User: The target is thioredoxin from Harpellales.

Target sequence: MSKLVAVNSVEEFHKVVNEGELVVVDFYAKWCGPCRLMMPKVEKFSKEFDTVKFIKVDVDENETIASSVGISAMPTFKFYKGGNIIDEVVGVNPGQLKTKIIEYMD

Starting minibinder: MLRAEFRRILRENGPREAVRELLRALRRVRRSQDREIRRAARDGSVTEEEAAETRAEFPRAFLRELAAAIRDAGVNPEMLEIFRRKSRRLLR

Predicted starting complex, target first:
Amino acid sequence: MSKLVAVNSVEEFHKVVNEGELVVVDFYAKWCGPCRLMMPKVEKFSKEFDTVKFIKVDVDENETIASSVGISAMPTFKFYKGGNIIDEVVGVNPGQLKTKIIEYMD
Amino acid sequence: MLRAEFRRILRENGPREAVRELLRALRRVRRSQDREIRRAARDGSVTEEEAAETRAEFPRAFLRELAAAIRDAGVNPEMLEIFRRKSRRLLR
């Protein structure tokens, strides 16, 4: 069962990314083909790495979040730990994404 | 992102210019995304089947989102119809 959770408010976003554990944030748009390619892979990772928090943020529905983070390309996967962005992966790069999840999950 | 930019141009330059800029963005975005999808298939990040399926399905989702942006902005029905007609040609 997928553990990729949609986040739709600034308050919810800040609460989740400040939980202290690794959070992987998928910033996407519905019009983005590469984002569609990555979604099933991220869903699979969310089940495989079940101790890691996975959320997704639609940048058109959450313009304030996207602007404050500085999202300019999609998909962008931001790695949060302790409320801070510690890394990112841009585009259709599932191998790189998986490698970084493993690197940061401990 | 696209919606915010469309609303800004609509406010500053009117509906004809906003739709024109959206169609220009559509051409650029389609080409950029197609290149990224093809690159991902070439380097093994996704299968050729996944890439082909996404490219076949992408135009409908893209068109729906852009049409929604025009509709939500309250632009008259004539401009929405012009957009739908021109975008279908671009997304073939």
């Amino acid at each position: 069962m997928s553990k990729l959770v949609a986040v739709n408010s600034v308050e919810e976003f800040h609460k989740v990314v400040n939980e202290g554990e690794l959070v992987v944030v998928d910033f996407y748009a519905k019009w983005c083909g590469p984002c569609r390619l990555m979604m099933p892979k991220v869903e699979k990772f969310s089940k495989e790495f079940d101790t890691v928090k996975f959320i997704k943020v639609d940048v058109d529905e959450n313009e304030t979040i996207a602007s404050s983070v500085g999202i300019s390309a999609m998909p962008t996967f931001k790695f949060y730990k302790g409320g801070n962005i510690i890394d990112e992966v841009v585009g259709v790069n599932p191998g790189q994404l998986k490698t970084k999840i493993i690197e940061y999950m401990d | 992102m696209l919606r915010a930019e469309f609303r800004r141009i609509l406010r500053e330059n009117g509906p004809r210019e906003a739709v024109r800029e959206l169609l220009r963005a559509l051409r650029r975005v389609r080409r950029s995304q197609d290149r990224e999808i093809r690159r991902a298939a070439r380097d093994g990040s996704v299968t050729e089947e996944e890439a082909a399926e996404t490219r076949a399905e992408f135009p409908r989702a893209f068109l729906r989102e852009l049409a929604a942006a025009i509709r939500d902005a309250g632009v008259n029905p004539e401009m929405l119809e012009i957009f739908r007609r021109k975008s279908r040609r671009l997304l073939r």

All structures and mutation effects here are computed predictions, not measurements.

The first variant combines Q33T and V46D. Binder Q33 touches target C32 and P34 and hydrogen-bonds to the G33 backbone, while binder V46 rests against target L37 and K41. What happens?

Reply: It ranks far worse, and the starting design remains the current lead. The variant cannot be placed reliably on the target, so its contacts are unknown. Threonine may be too short for the hydrogen bond, and aspartate may suit the target's leucine poorly.

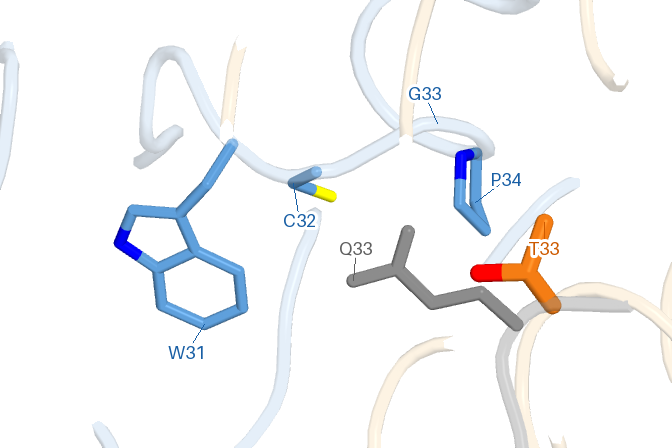
Q33T, overlaid on the starting pose near target W31, C32, G33 and P34, with the old side chain gray, the new one orange and target residues blue. The close-ups each come from a single predicted structure, whose polar contacts are dashed; the text goes by what most predictions agree on, which may be fewer bonds.

User: What about F58S, which removes a ring lying against target W31, C32 and G33?

Reply: Predicted binding is essentially unchanged, and the mutation is not kept. Serine only grazes target G33 and R36, so the ring appears dispensable despite its contacts.

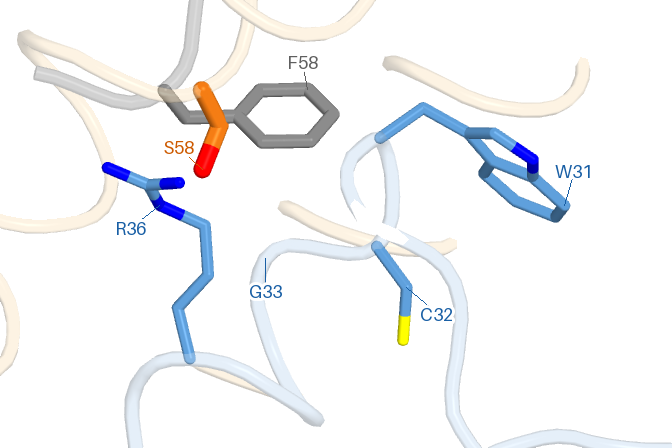
F58S beside target W31, C32, G33 and R36.

User: And A61I with S87A? Binder A61 just brushes target R36, and binder S87 has no stable contact.

Reply: This ranks higher and becomes the current lead. Isoleucine packs against target R36, while the new alanine stays off the interface. Covering the arginine's hydrocarbon stem plausibly helps, though neither mutation is tested alone.

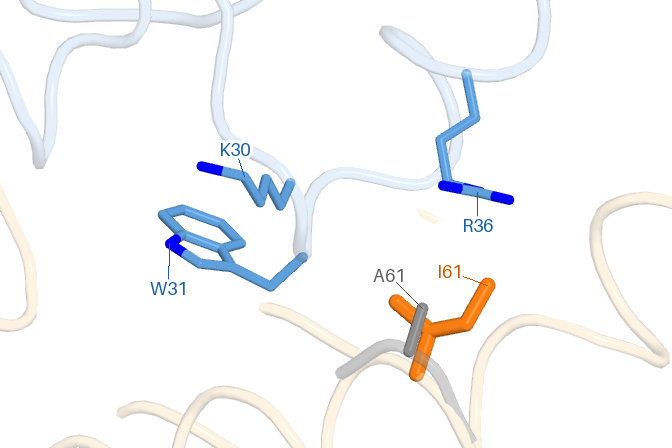
A61I near target K30, W31 and R36.

User: Binder E36 touches target P34 and V92 and hydrogen-bonds to the V92 backbone. What does E36K do?

Reply: It is predicted to be harmless, but is not carried forward. Lysine keeps only the contact with target P34, suggesting that this position's links to V92 are not essential.

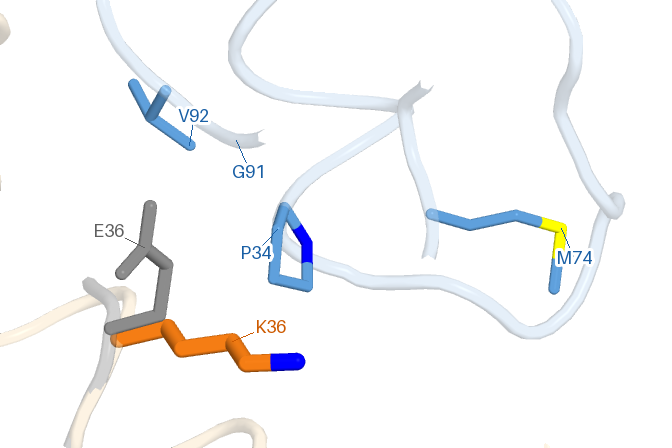
E36K with target P34, M74, G91 and V92.

User: Next come E50M and F62D. Binder E50 forms a salt bridge with target K41, and binder F62 leans on target W31.

Reply: Predicted affinity decreases, so both are dropped. Methionine merely skims target L37, and aspartate makes no lasting contact. Binder I61 gains target W31, but binder M1, R3 and V46 each lose some packing. Removing either the bridge or the aromatic contact could be responsible.

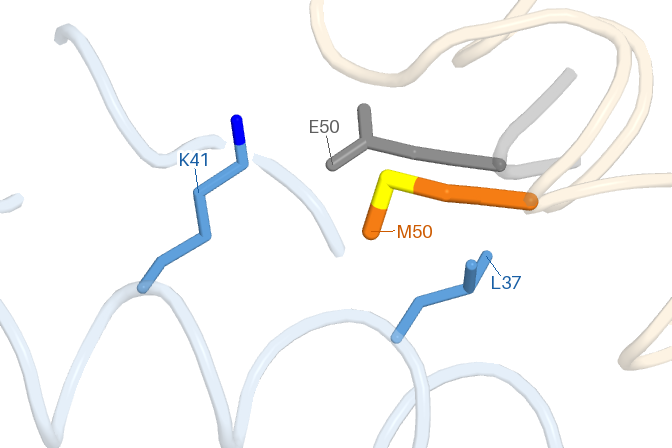
E50M near target L37 and K41.

User: How about M1W with T54L? Binder M1 touches target V59, I71 and S72, with a backbone hydrogen bond to D60. Binder T54 sits against target G33 and L37.

Reply: The pair ranks lower and is set aside. Tryptophan adds target W31 and M74 and a hydrogen bond to the I71 backbone, while leucine adds target R36. These extra contacts do not explain the decline, although either larger side chain might fit awkwardly.

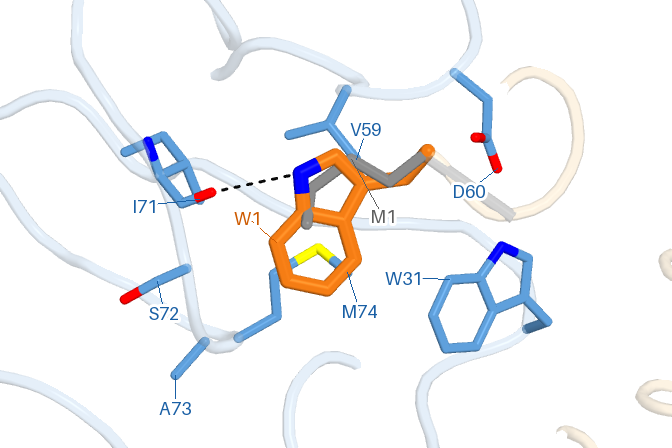
M1W among target W31, V59, D60, I71, S72 and M74.

User: What of L2V and R39Q? Binder L2 touches target W31, and binder R39 hydrogen-bonds to target N93 and the V92 backbone.

Reply: Predicted binding is reduced, and the current lead stands. Valine still reaches target W31, but glutamine loses both bonds, perhaps because it is shorter. Binder E36 also lets go of target V92, and binder M1 loses its bond to target D60. Neither mutation can be blamed separately.

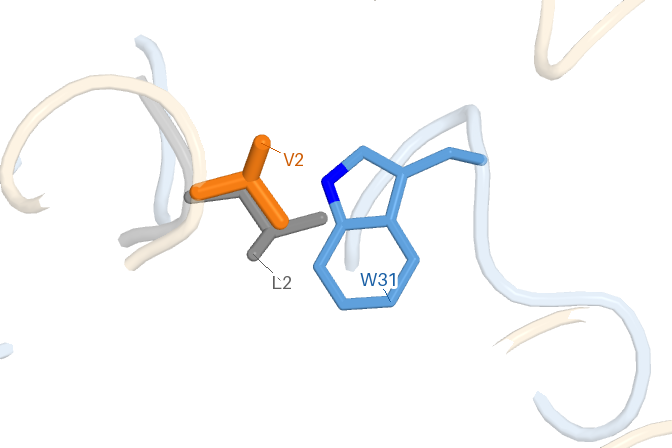
L2V beside target W31.

User: Does I70Q matter, given that binder I70 has no consistent target contact?

Reply: It is predicted to be helpful and joins the current lead. Glutamine also stays off the target. Binder R3 gains a backbone hydrogen bond to target D60, while binder V46 and F62 lose packing on target K41 and W31, respectively. The effect may be indirect, through a shift in the helices.

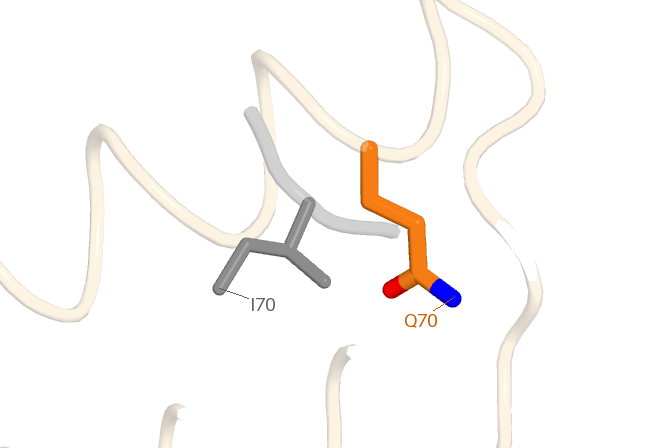
I70Q, with no target residue close enough to draw.

User: Consider E57Q with F62Y. In the current lead, binder E57 forms a salt bridge with target R36, and binder F62 only grazes target W31.

Reply: This variant ranks much lower and is discarded. Tyrosine packs against target W31, but glutamine loses target R36, and binder R3 loses its bond to target D60. Neutralizing the arginine's partner is a plausible cause, though the added hydroxyl could also contribute.

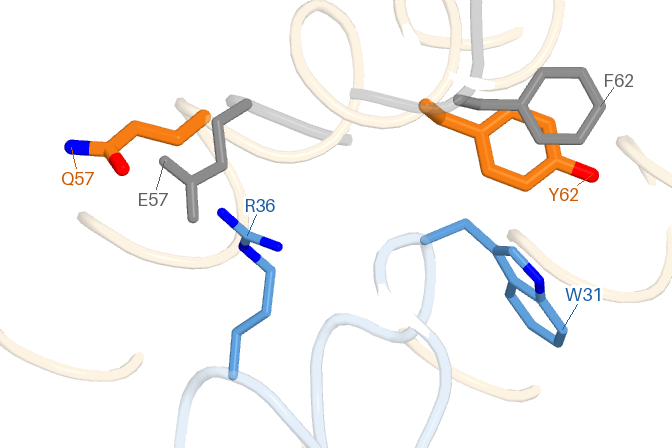
E57Q and F62Y with target W31 and R36.

User: What about Q33L with R39E? Binder Q33 still touches target C32 and P34 and bonds to G33, while binder R39 bonds to target V92 and N93.

Reply: Together they are predicted to be harmful, and neither is kept. Leucine lies against target W31, C32 and P34, but its side chain cannot hydrogen-bond. Glutamate makes no stable contact, and binder E36 again loses target V92. Missing hydrogen bonds at either mutated site could explain the result.

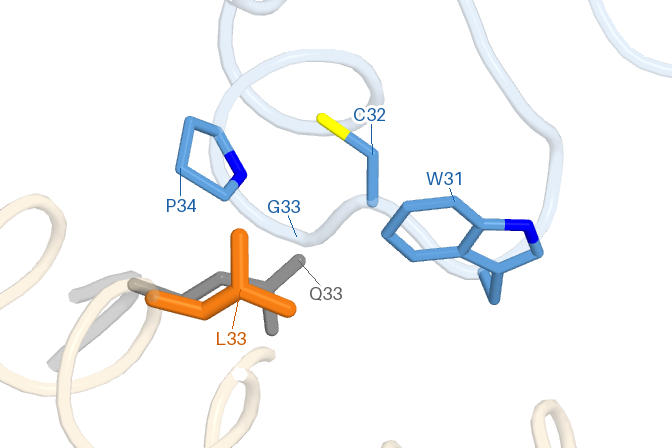
Q33L near target W31, C32, G33 and P34.

User: And L26M, at a position with no regular target contact?

Reply: It ranks about the same, so the current lead keeps leucine. Methionine does not engage the target either. Binder E65 loses its packing on target K30, and like charges approach each other nearby, without evident cost.

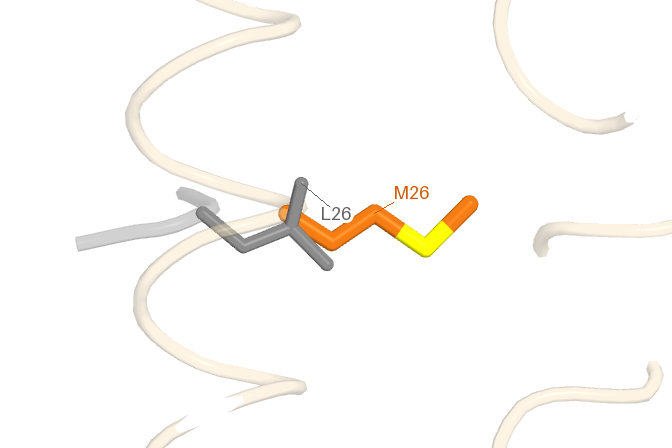
L26M, with no target residue within drawing range.

User: How does E57W fare, replacing the glutamate paired with target R36?

Reply: It ranks worse and is not adopted. Tryptophan spreads over target W31, C32, G33 and R36, while binder I61 loses its contact with that arginine. Broader packing apparently cannot replace the salt bridge, which also fits the variant containing E57Q.

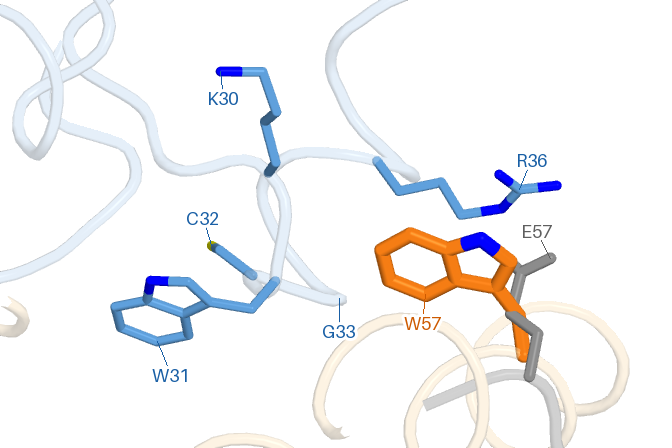
E57W among target K30, W31, C32, G33 and R36.

User: Now take A40L and E65N. Binder A40 touches target V92, and binder E65 touches target K30.

Reply: Predicted affinity decreases sharply, leaving the current lead in place. Both new residues keep those partners, and hydrogen bonds appear elsewhere, but binder E36, R39 and S45 lose contacts with target V92, N93 and P94. Leucine may crowd that patch, or the lost negative charge near target K30 may matter.

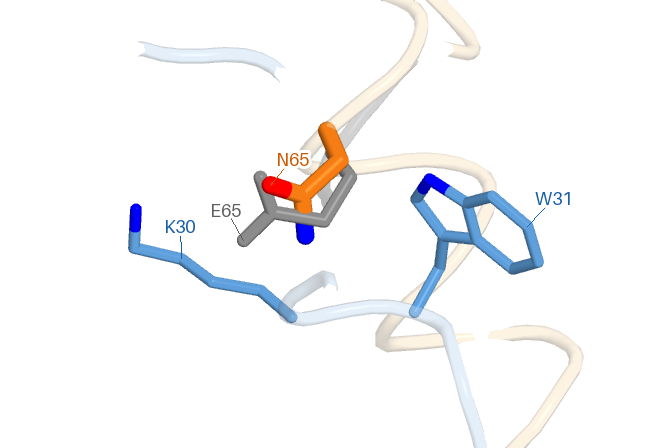
E65N beside target K30 and W31.

User: What happens with R7H and I61E? Binder R7 forms a salt bridge with target E63, and binder I61 rests on target W31 and R36.

Reply: The variant ranks lower, so neither stays. Histidine loses target E63, while glutamate gains a salt bridge to target R36 but gives up W31. The new charge pair seems insufficient to offset the losses.

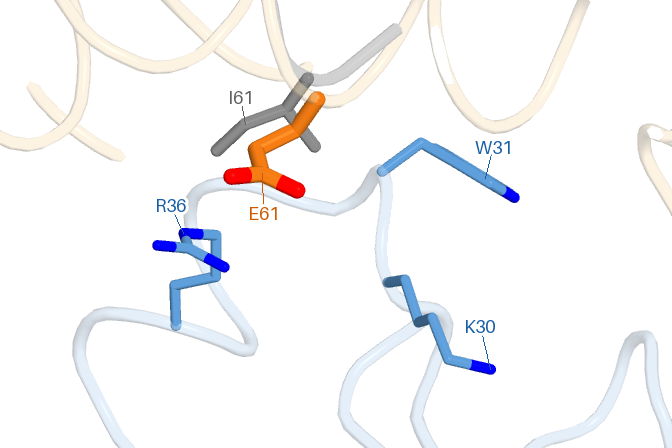
I61E near target K30, W31 and R36.

User: And M1H alone? The methionine contacts target V59, I71 and S72, and its backbone bonds to target D60.

Reply: Predicted binding is reduced, and methionine is retained. Histidine exchanges all those contacts for one with target A66. A flexible, nonpolar chain may suit this patch better than a ring, consistent with the variant containing M1W.

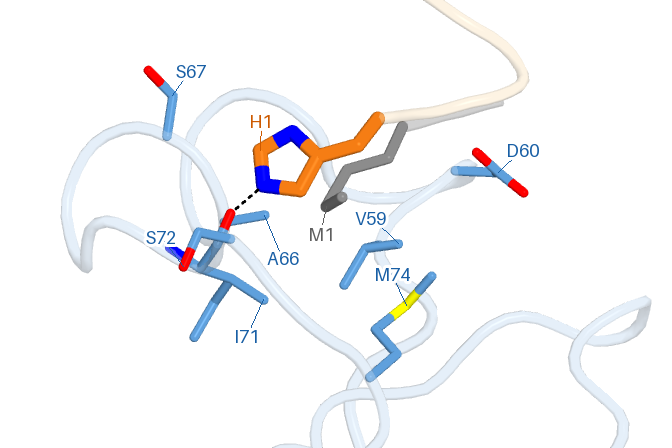
M1H with target V59, D60, A66, I71 and S72.

User: What about L10Q with V19I? Neither original residue holds a target contact.

Reply: Predicted binding is improved, making this the current lead. Both new residues remain off the interface. Binder F62 regains target W31, and binder R3 now bonds to the backbone of target D60 in place of its earlier contacts there. A subtle repacking of the binder is possible, but the contacts offer no clear explanation.

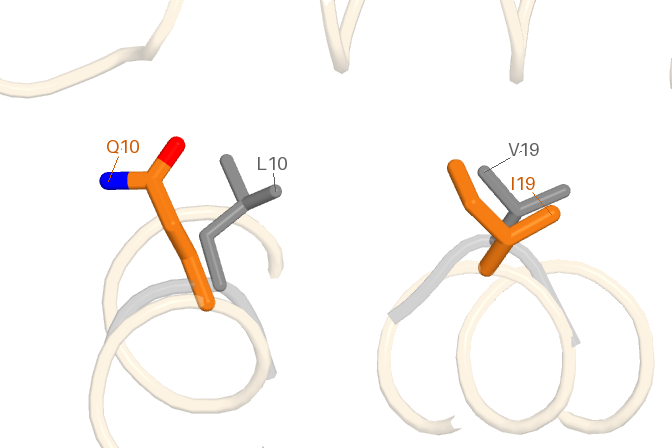
L10Q and V19I, with no target residue near enough to show.

User: Binder E65 now lies against target K30 and W31. What does E65K do?

Reply: It ranks far worse and is rejected. The new lysine loses that packing and puts a positive charge near target K30. Repulsion is the likely reason, and a restored salt bridge between binder E50 and target K41 does not compensate.

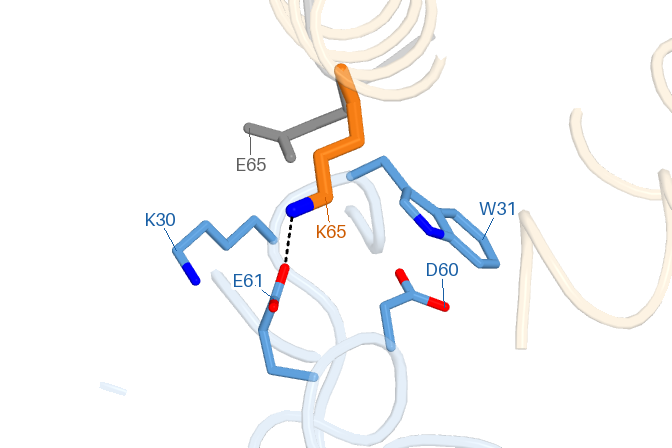
E65K near target K30, W31, D60 and E61.

User: Which design ranks highest overall?

Reply: The one carrying L10Q, V19I, A61I, I70Q and S87A. It ranks far better than the start and has a confidently predicted interface.

Final sequence: MLRAEFRRIQRENGPREAIRELLRALRRVRRSQDREIRRAARDGSVTEEEAAETRAEFPRIFLRELAAAQRDAGVNPEMLEIFRRKARRLLR

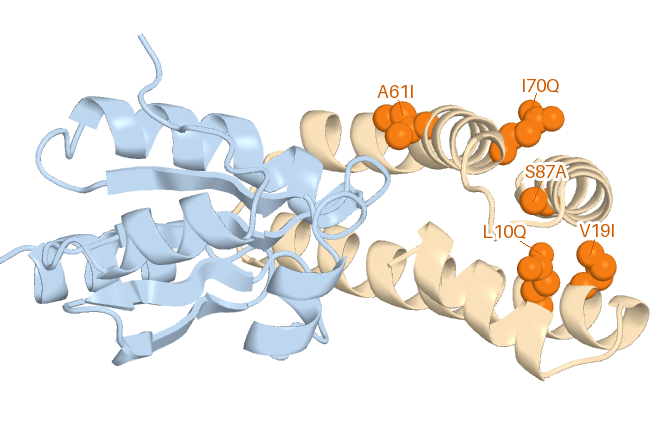
The final complex, with the target pale blue, the binder pale orange and side chains that differ from the start as orange spheres.

User: What does this target want from a binder?

Reply: The predictions favor nonpolar packing bordered by complementary charges. Binder V29, F58, I61 and F62 cover target W31, although serine is tolerated at 58. Binder I37, V46 and T54 meet target L37.

Single mutations give the clearest preferences: glutamate at binder 65 near target K30, glutamate at 57 opposite target R36, and methionine at 1 against target V59. Paired mutations suggest, less firmly, keeping binder Q33 and R39 for hydrogen bonds, R7 for its salt bridge, isoleucine at 61 and a small residue at 40.

The predictions disfavor a positive charge at binder 65, rings at 1 or 57, and possibly acidic replacements at 46, 61 or 62. Extra contacts alone do not ensure a higher rank, and positions off the interface, such as binder 70, can raise predicted affinity.